# Designing a minibinder for an Actinomycetes carrier domain

A serine in a DSL motif, the usual attachment point for a carrier domain's phosphopantetheine arm, marks this binding site. The target is a carrier domain-containing protein from Actinomycetes, and the serine begins a helix with exposed hydrophobic side chains and charged residues near both ends.

Target sequence: MTQQTVTTAVEYHAQVSQIVNEELELEDGELTDSGHFIDDYDSDSLSLITVVSRIEKELGVAIPKTELGELFNLRLLVDAVVQYAKERADG

The binder is a three-helix minibinder of 65 residues.

Starting sequence: SRSLSREEFEEALKEVRRRFRERHPDYMEEFKAAKGDPEAELKIFNEIFDEFFKMLDEILAEVLN

Predicted complex (target, then binder):
Amino acid sequence: MTQQTVTTAVEYHAQVSQIVNEELELEDGELTDSGHFIDDYDSDSLSLITVVSRIEKELGVAIPKTELGELFNLRLLVDAVVQYAKERADG
Amino acid sequence: SRSLSREEFEEALKEVRRRFRERHPDYMEEFKAAKGDPEAELKIFNEIFDEFFKMLDEILAEVLN
């Protein structure tokens, strides 16, 4: 679990970044861990909800709805994905 | 009910976004107006989220037999 979890976190960062890049139509190198999805990338809430929908369907990770409203940069989103992927695996 | 292909799911998501924008043209202004108030931000985000997935379920029901 521990080594698998660290490798999985790196893989989730890559997979989530790809989904975000695609749905927000970002250019190579534009996406950063701290860039605010709305303020820095001019995205809207539907694009962000679409990202979350794809994460659930493609990665099998469901983030509690009560947390989604605060996940406005890549670091926060990936941290949540890693957290709830651990809870799914432990369940 | 069958599993959706990735392409079918992505097409449904595009249609939800189109219908949502048409029906709720002010949603981003409402969302941005709540900025700086975490309780209001969460509330409006959850309302948008719930309506989005309700529309998604309706569209998927149309696509799936």

All structures and effects here are computed, not measured, and reflect how a predicted interface is rated. Each step makes replacements in the baseline, the best design so far. Residues belong to the binder unless marked as the target's.

## Step 1

F20 and F52 both rest against target L46, and F52 also meets target I49. What does F20A + F52L do?

Result: Computed binding goes down, and the starting design remains the baseline. The variant cannot be placed reliably on the target. Shrinking both rings probably leaves target L46 poorly covered, though their separate roles are unknown.

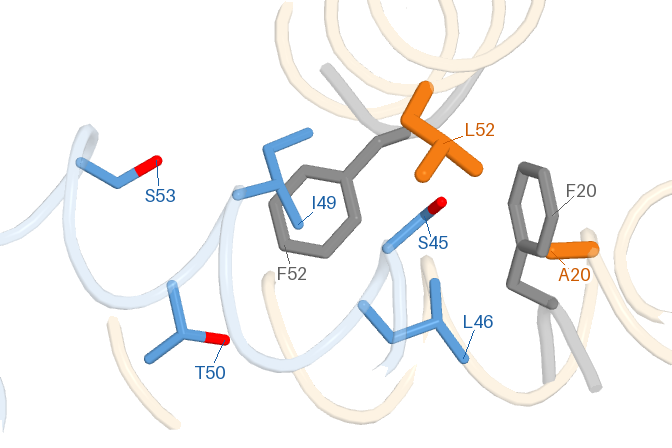
F52L and F20A near target L46 and I49, with old side chains in gray, new ones in orange and target residues in blue. The close-ups each come from a single predicted structure, whose polar contacts are dashed; only those that persist from model to model count as bonds in the text.

## Step 2

F9 lies against target S53 and K57, while K35 forms a salt bridge with target D39. How does F9D + K35R fare?

Result: Predicted binding is about the same, so the baseline stays. D9 pairs with target K57, R35 keeps the bridge to target D39, and R17 gains a hydrogen bond to target T50. The new charge pair may offset the lost aromatic packing.

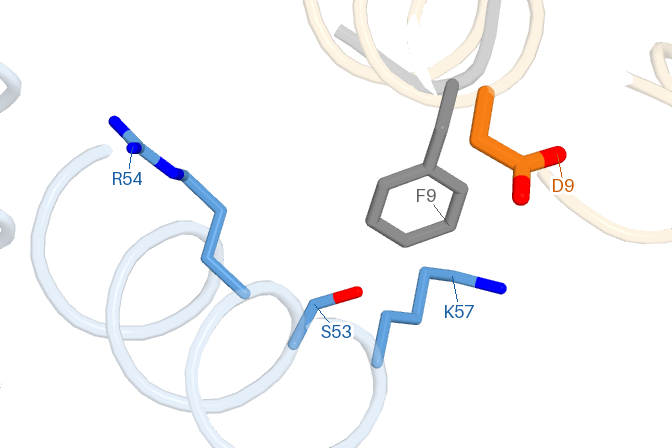
F9D beside target S53, R54 and K57.

## Step 3

In helix 3, F45 touches target I49, L68 and G69, and F53 touches target I49 and S53. What follows from F45Y + F53R?

Result: Computed binding holds roughly level, and neither replacement is kept. Y45 contacts only target G69, while R53 forms a salt bridge with target E56. Again, an electrostatic gain may balance a loss of packing.

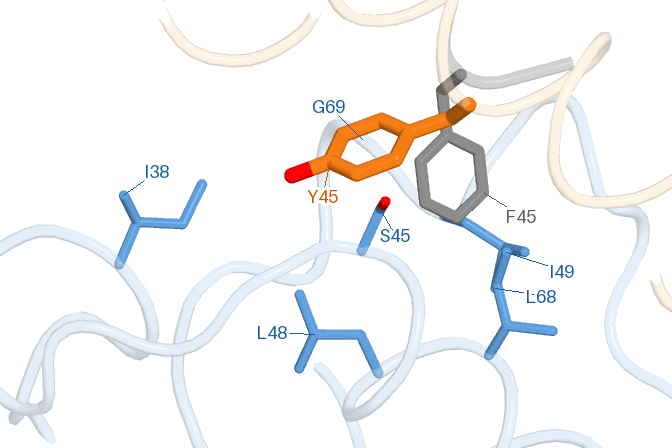
F45Y among target I49, L68 and G69.

## Step 4

What happens with F9R + Y27R, given that F9 covers target S53 and K57, and Y27 hydrogen-bonds to target D44 and touches target L46?

Result: The pair is predicted to weaken binding and is dropped. No dependable bound structure emerges, so repulsion between R9 and target K57 is only a possible cause.

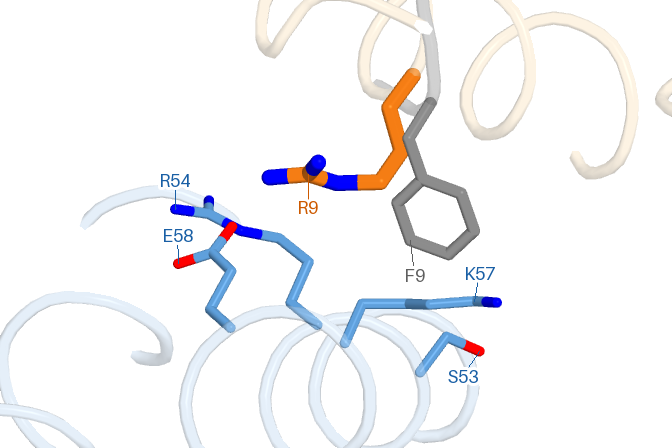
F9R near target S53, R54, K57 and E58, with the variant laid onto the baseline's pose.

## Step 5

F31 leans on target I38, and F52 on target L46 and I49. What is the effect of F31V + F52M?

Result: Predicted binding falls, leaving the baseline in place. The arrangement of the complex becomes uncertain. Valine and methionine may cover these hydrophobic side chains less well than the broad rings do.

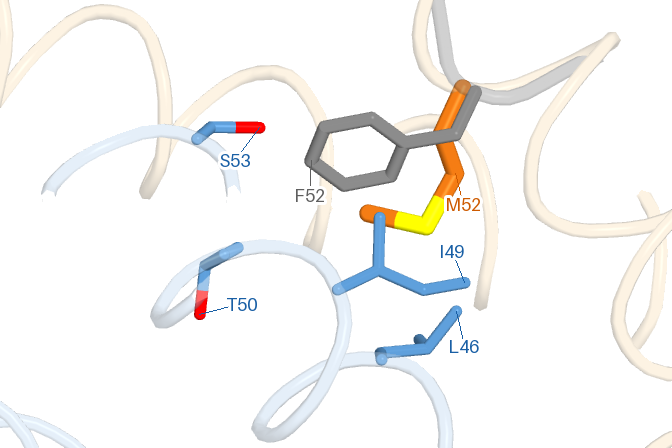
F52M beside target L46, I49, T50 and S53.

## Step 6

E10 sits near the like charge of target E58, and D50 forms a salt bridge with target K65. How does E10D + D50L compare?

Result: Computed binding goes down, and the variant is set aside. It has no trustworthy placement from which to read contacts. A plausible cause is that leucine cannot pair with target K65, while position 10 stays negative.

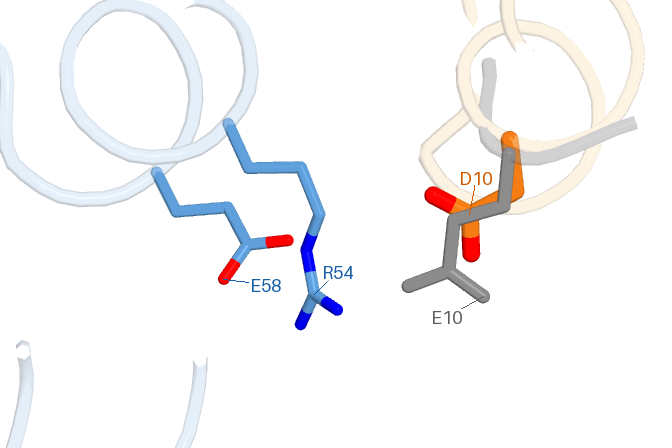
E10D next to target R54 and E58.

## Step 7

E10 still faces target E58, and E41 has no steady contact with the target. What comes of reversing both charges with E10R + E41R?

Result: This is predicted to strengthen binding greatly, and it becomes the baseline. R10 forms a salt bridge with target E58 and lies against target R54 despite their like charges. R41 takes over from K35 in pairing with target D39, and R17 gains a bridge to target D44. Putting positive charges in place of negative ones near two acidic patches likely explains the gain, but neither replacement can be credited alone.

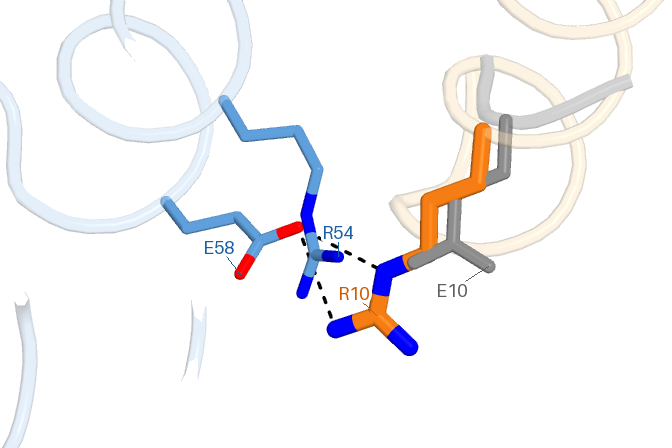
E10R alongside target R54 and E58.

## Step 8

In the new baseline, K35 touches target D39, and F45 nestles among target L48, I49, L68, G69 and F72. What does K35H + F45M do?

Result: Binding is predicted to weaken, so both are discarded. H35 only grazes target D39, and M45 leaves the hydrophobic patch for target S45. I48 also loses target I49. The thinner packing may contribute, although the histidine could equally be responsible.

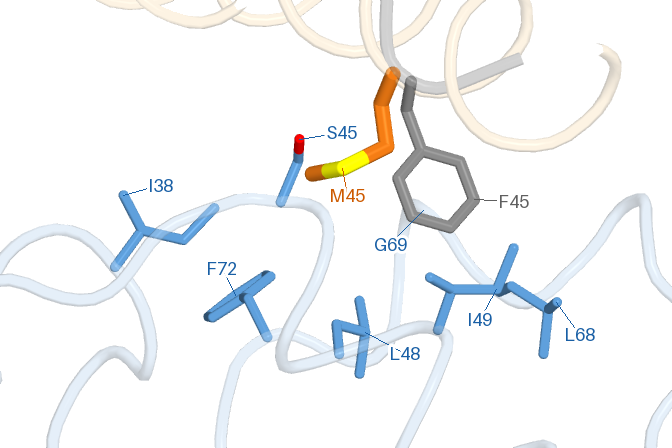
F45M amid target S45, L48, I49, L68, G69 and F72.

## Step 9

Y27 hydrogen-bonds to target D44 and rests on target D44 and L46, while K35 touches target D39. Where does Y27F + K35Y lead?

Result: Computed binding goes down sharply, and the baseline stands. F27 keeps the packing without the hydrogen bond. Y35 reaches target H36, I38 and F72 and bonds to the backbone of target G69. R6 and R10 form new salt bridges, but those from R10 to target E58 and from R41 to target D39 vanish. The bulky tyrosine may shift the binder into a poorer overall fit.

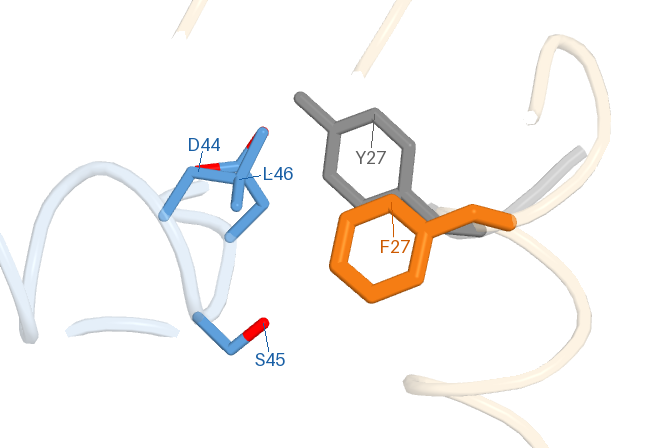
Y27F near target D44, S45 and L46.

## Step 10

R6 touches target E58 and hydrogen-bonds to its backbone, and Y27 engages target D44 and L46. What about R6I + Y27S?

Result: Predicted binding hardly moves, and the pair is not kept. I6 still touches target E58, whereas S27 has no lasting contact. Neither lost hydrogen bond seems essential, which points tentatively to K35Y as the trouble in step 9.

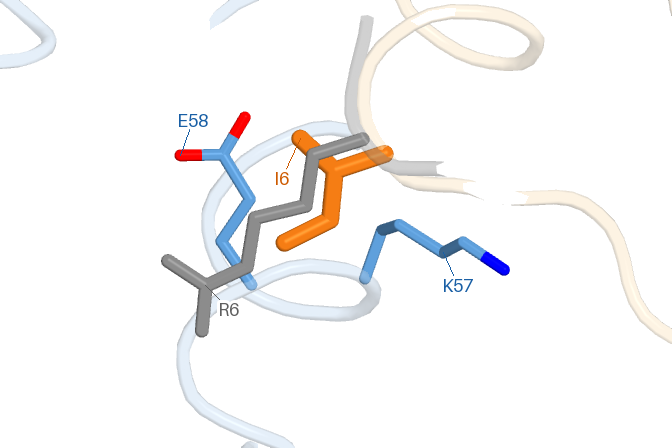
R6I beside target K57 and E58.

## Step 11

M28 rests on target D44, and F45 occupies the patch around target L48, I49 and L68. How does the design respond to M28N + F45A?

Result: Computed binding is essentially unchanged, as is the baseline. N28 hydrogen-bonds to the side chain and backbone of target S45. A45 merely brushes target G69 and F72, but F49 now reaches target L48, and F53 reaches target K65 and L68. These additions may compensate for the missing ring.

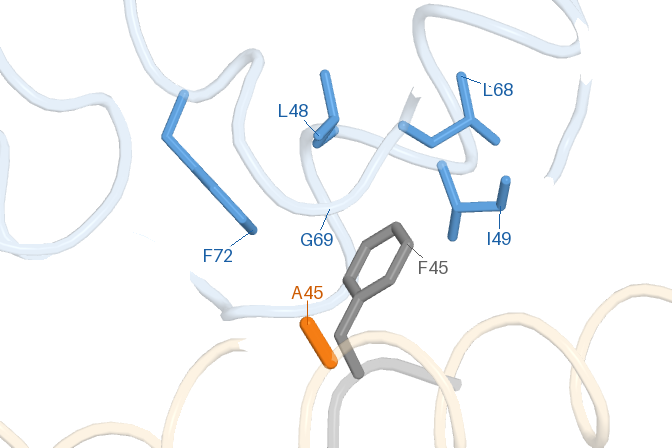
F45A facing target L48, I49, L68, G69 and F72.

## Step 12

With R6 bonded to the backbone of target E58 and M28 against target D44, what does R6D + M28L bring?

Result: Computed binding goes up, and both replacements join the baseline. D6 forms a salt bridge with target K57, although it is also close to the negative target E58. L28 settles on target L46, while Y27 loses its contacts. The new charge pair and the leucine-to-leucine packing could each contribute.

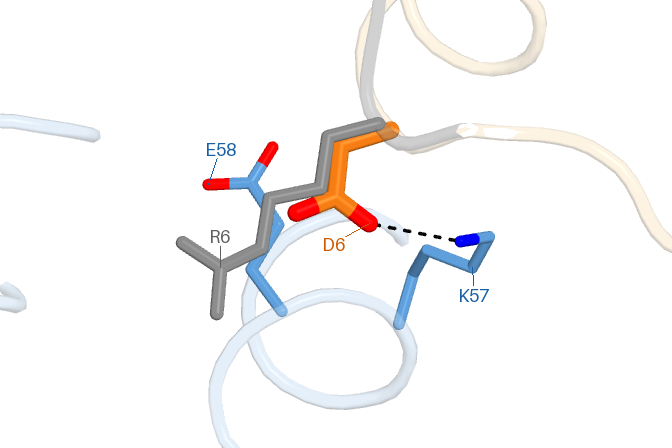
R6D next to target K57 and E58.

## Step 13

R10 pairs with target E58 and lies along target R54, and F53 touches target I49. What is the effect of R10F + F53E?

Result: The variant is predicted to weaken binding greatly and is rejected. F10 touches target R54 and E58 without a salt bridge, E53 pairs with target K65, and L4 loses a backbone hydrogen bond to target K57. Since position 53 gave up its ring at little apparent cost in step 3, losing R10 is the likelier cause, though an acid near target I49 may also hurt.

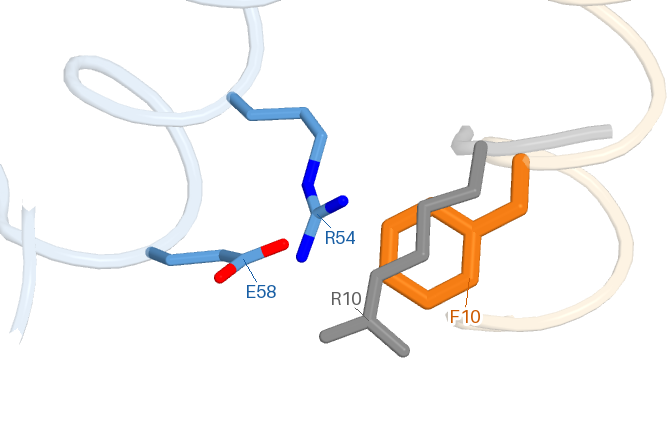
R10F against target R54 and E58.

## Step 14

K32 touches target I38 and D44 and bonds to the backbone of target S43, while R41 pairs with target D39. How does K32E + R41E fare?

Result: Predicted binding declines, so the baseline is retained. Neither glutamate holds a contact with the target, and L28 slips off target L46. This acidic target loop probably repels the added negative charge.

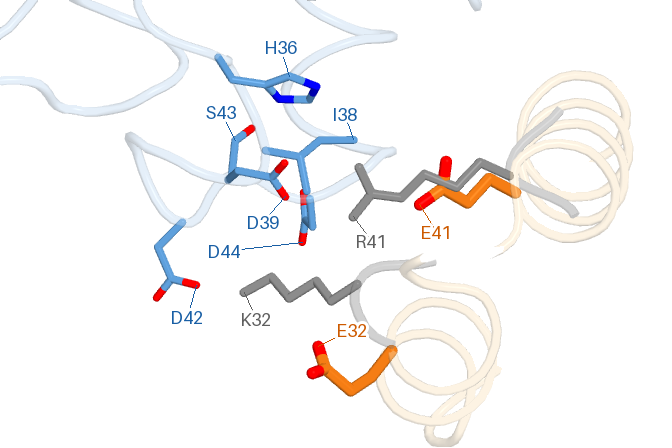
K32E and R41E near target I38, D39, S43 and D44.

## Step 15

Y27 now has no stable contact with the target, and F49 lies against target I49, K65 and L68. What happens with Y27K + F49V?

Result: The pair is predicted to strengthen binding and is carried forward. K27 makes no steady contact, and V49 keeps the same partners. Elsewhere, R21 gains packing with target L46, F45 with target S45, and F53 with target K65, while a few other contacts lapse. The contacts offer no clear explanation. Valine may let its neighbours settle closer, or lysine may suit the target's net negative charge.

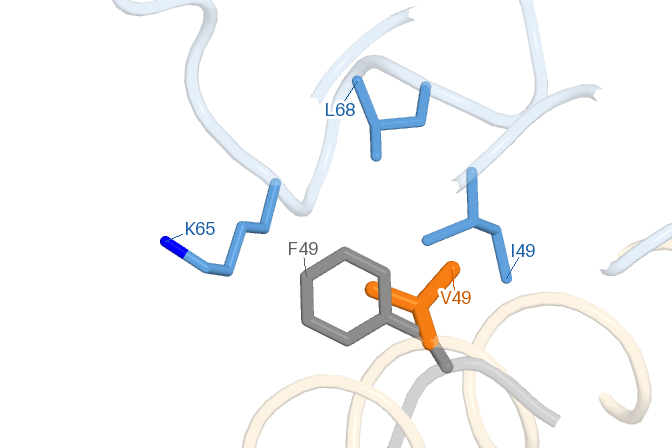
F49V among target I49, K65 and L68.

## Step 16

R41 bridges to target D39, and F53 meets target I49 and K65. What does R41E + F53Y change?

Result: Computed binding stays about level, and the baseline is kept. E41 loses touch with the target, while Y53 preserves the ring's packing and adds a hydrogen bond to target S53. Either that bond offsets the lost bridge, or R41 matters little here and K32E contributed more to the decline in step 14.

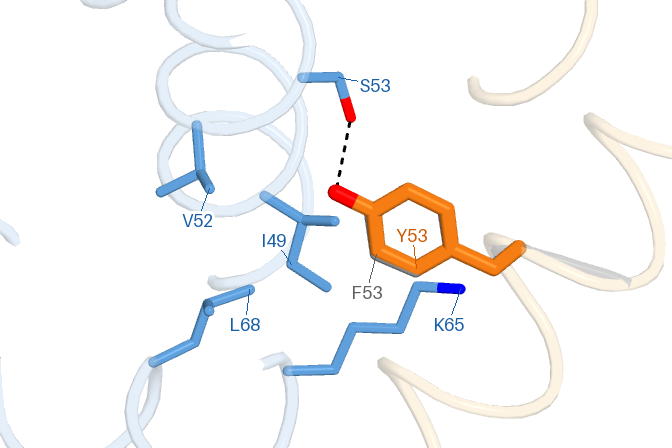
F53Y beside target I49, S53 and K65.

## Step 17

L28 sits on target L46, and R41 pairs with target D39. How does L28V + R41P compare?

Result: Computed binding goes down steeply, and neither replacement is adopted. Neither V28 nor P41 keeps a steady contact. Losing the bridge was tolerated in step 16, so likelier causes are proline distorting helix 3, valine falling short of target L46, or both.

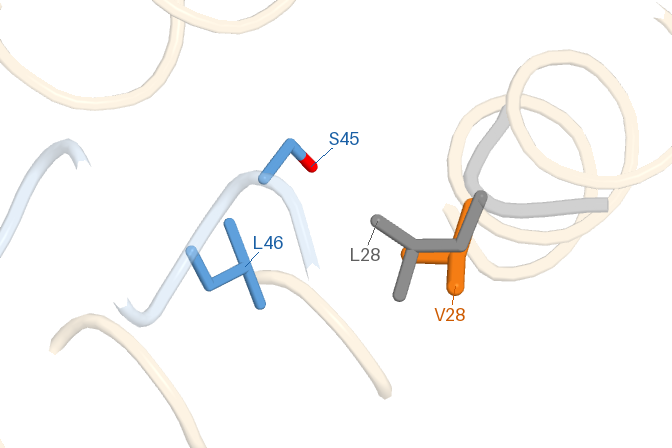
L28V near target S45 and L46.

## Which design ranks highest?

The design from step 15 leads, with far stronger predicted binding than the start and a confidently modelled interface. It carries R6D + E10R + Y27K + M28L + E41R + F49V.

Final sequence: SRSLSDEEFREALKEVRRRFRERHPDKLEEFKAAKGDPEARLKIFNEIVDEFFKMLDEILAEVLN

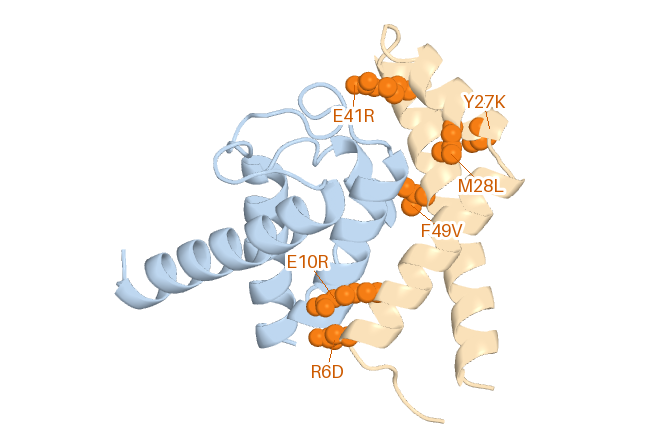
The final complex, with the target in pale blue, the binder in pale orange and side chains that differ from the start as orange spheres.

## What does this target want from a binder?

The predictions favor a hydrophobic centre. F20, L28 and F52 cover target L46, F31 covers target I38, and F45, V49, F52 and F53 surround target I49. Rings appear worth keeping at 20, 31 and 52, though they were only changed in pairs. Valine suffices at 49, and positions 9, 27, 45 and 53 tolerate some very different side chains, depending on the accompanying replacement.

Around that centre, the predictions favor complementary charges: arginine at 10 for target E58, aspartate at 6 for target K57, and arginines at 17 and 21 for target E23 and D44. Positive residues at 32 and 41 suit the target's acidic loop, although the bridge from 41 is not indispensable.

They disfavor shrinking two of the rings at 20, 31 and 52 in the pairs tried, making both 32 and 41 acidic, and combinations that put a ring at 10 or 35, leucine at 50 or proline at 41.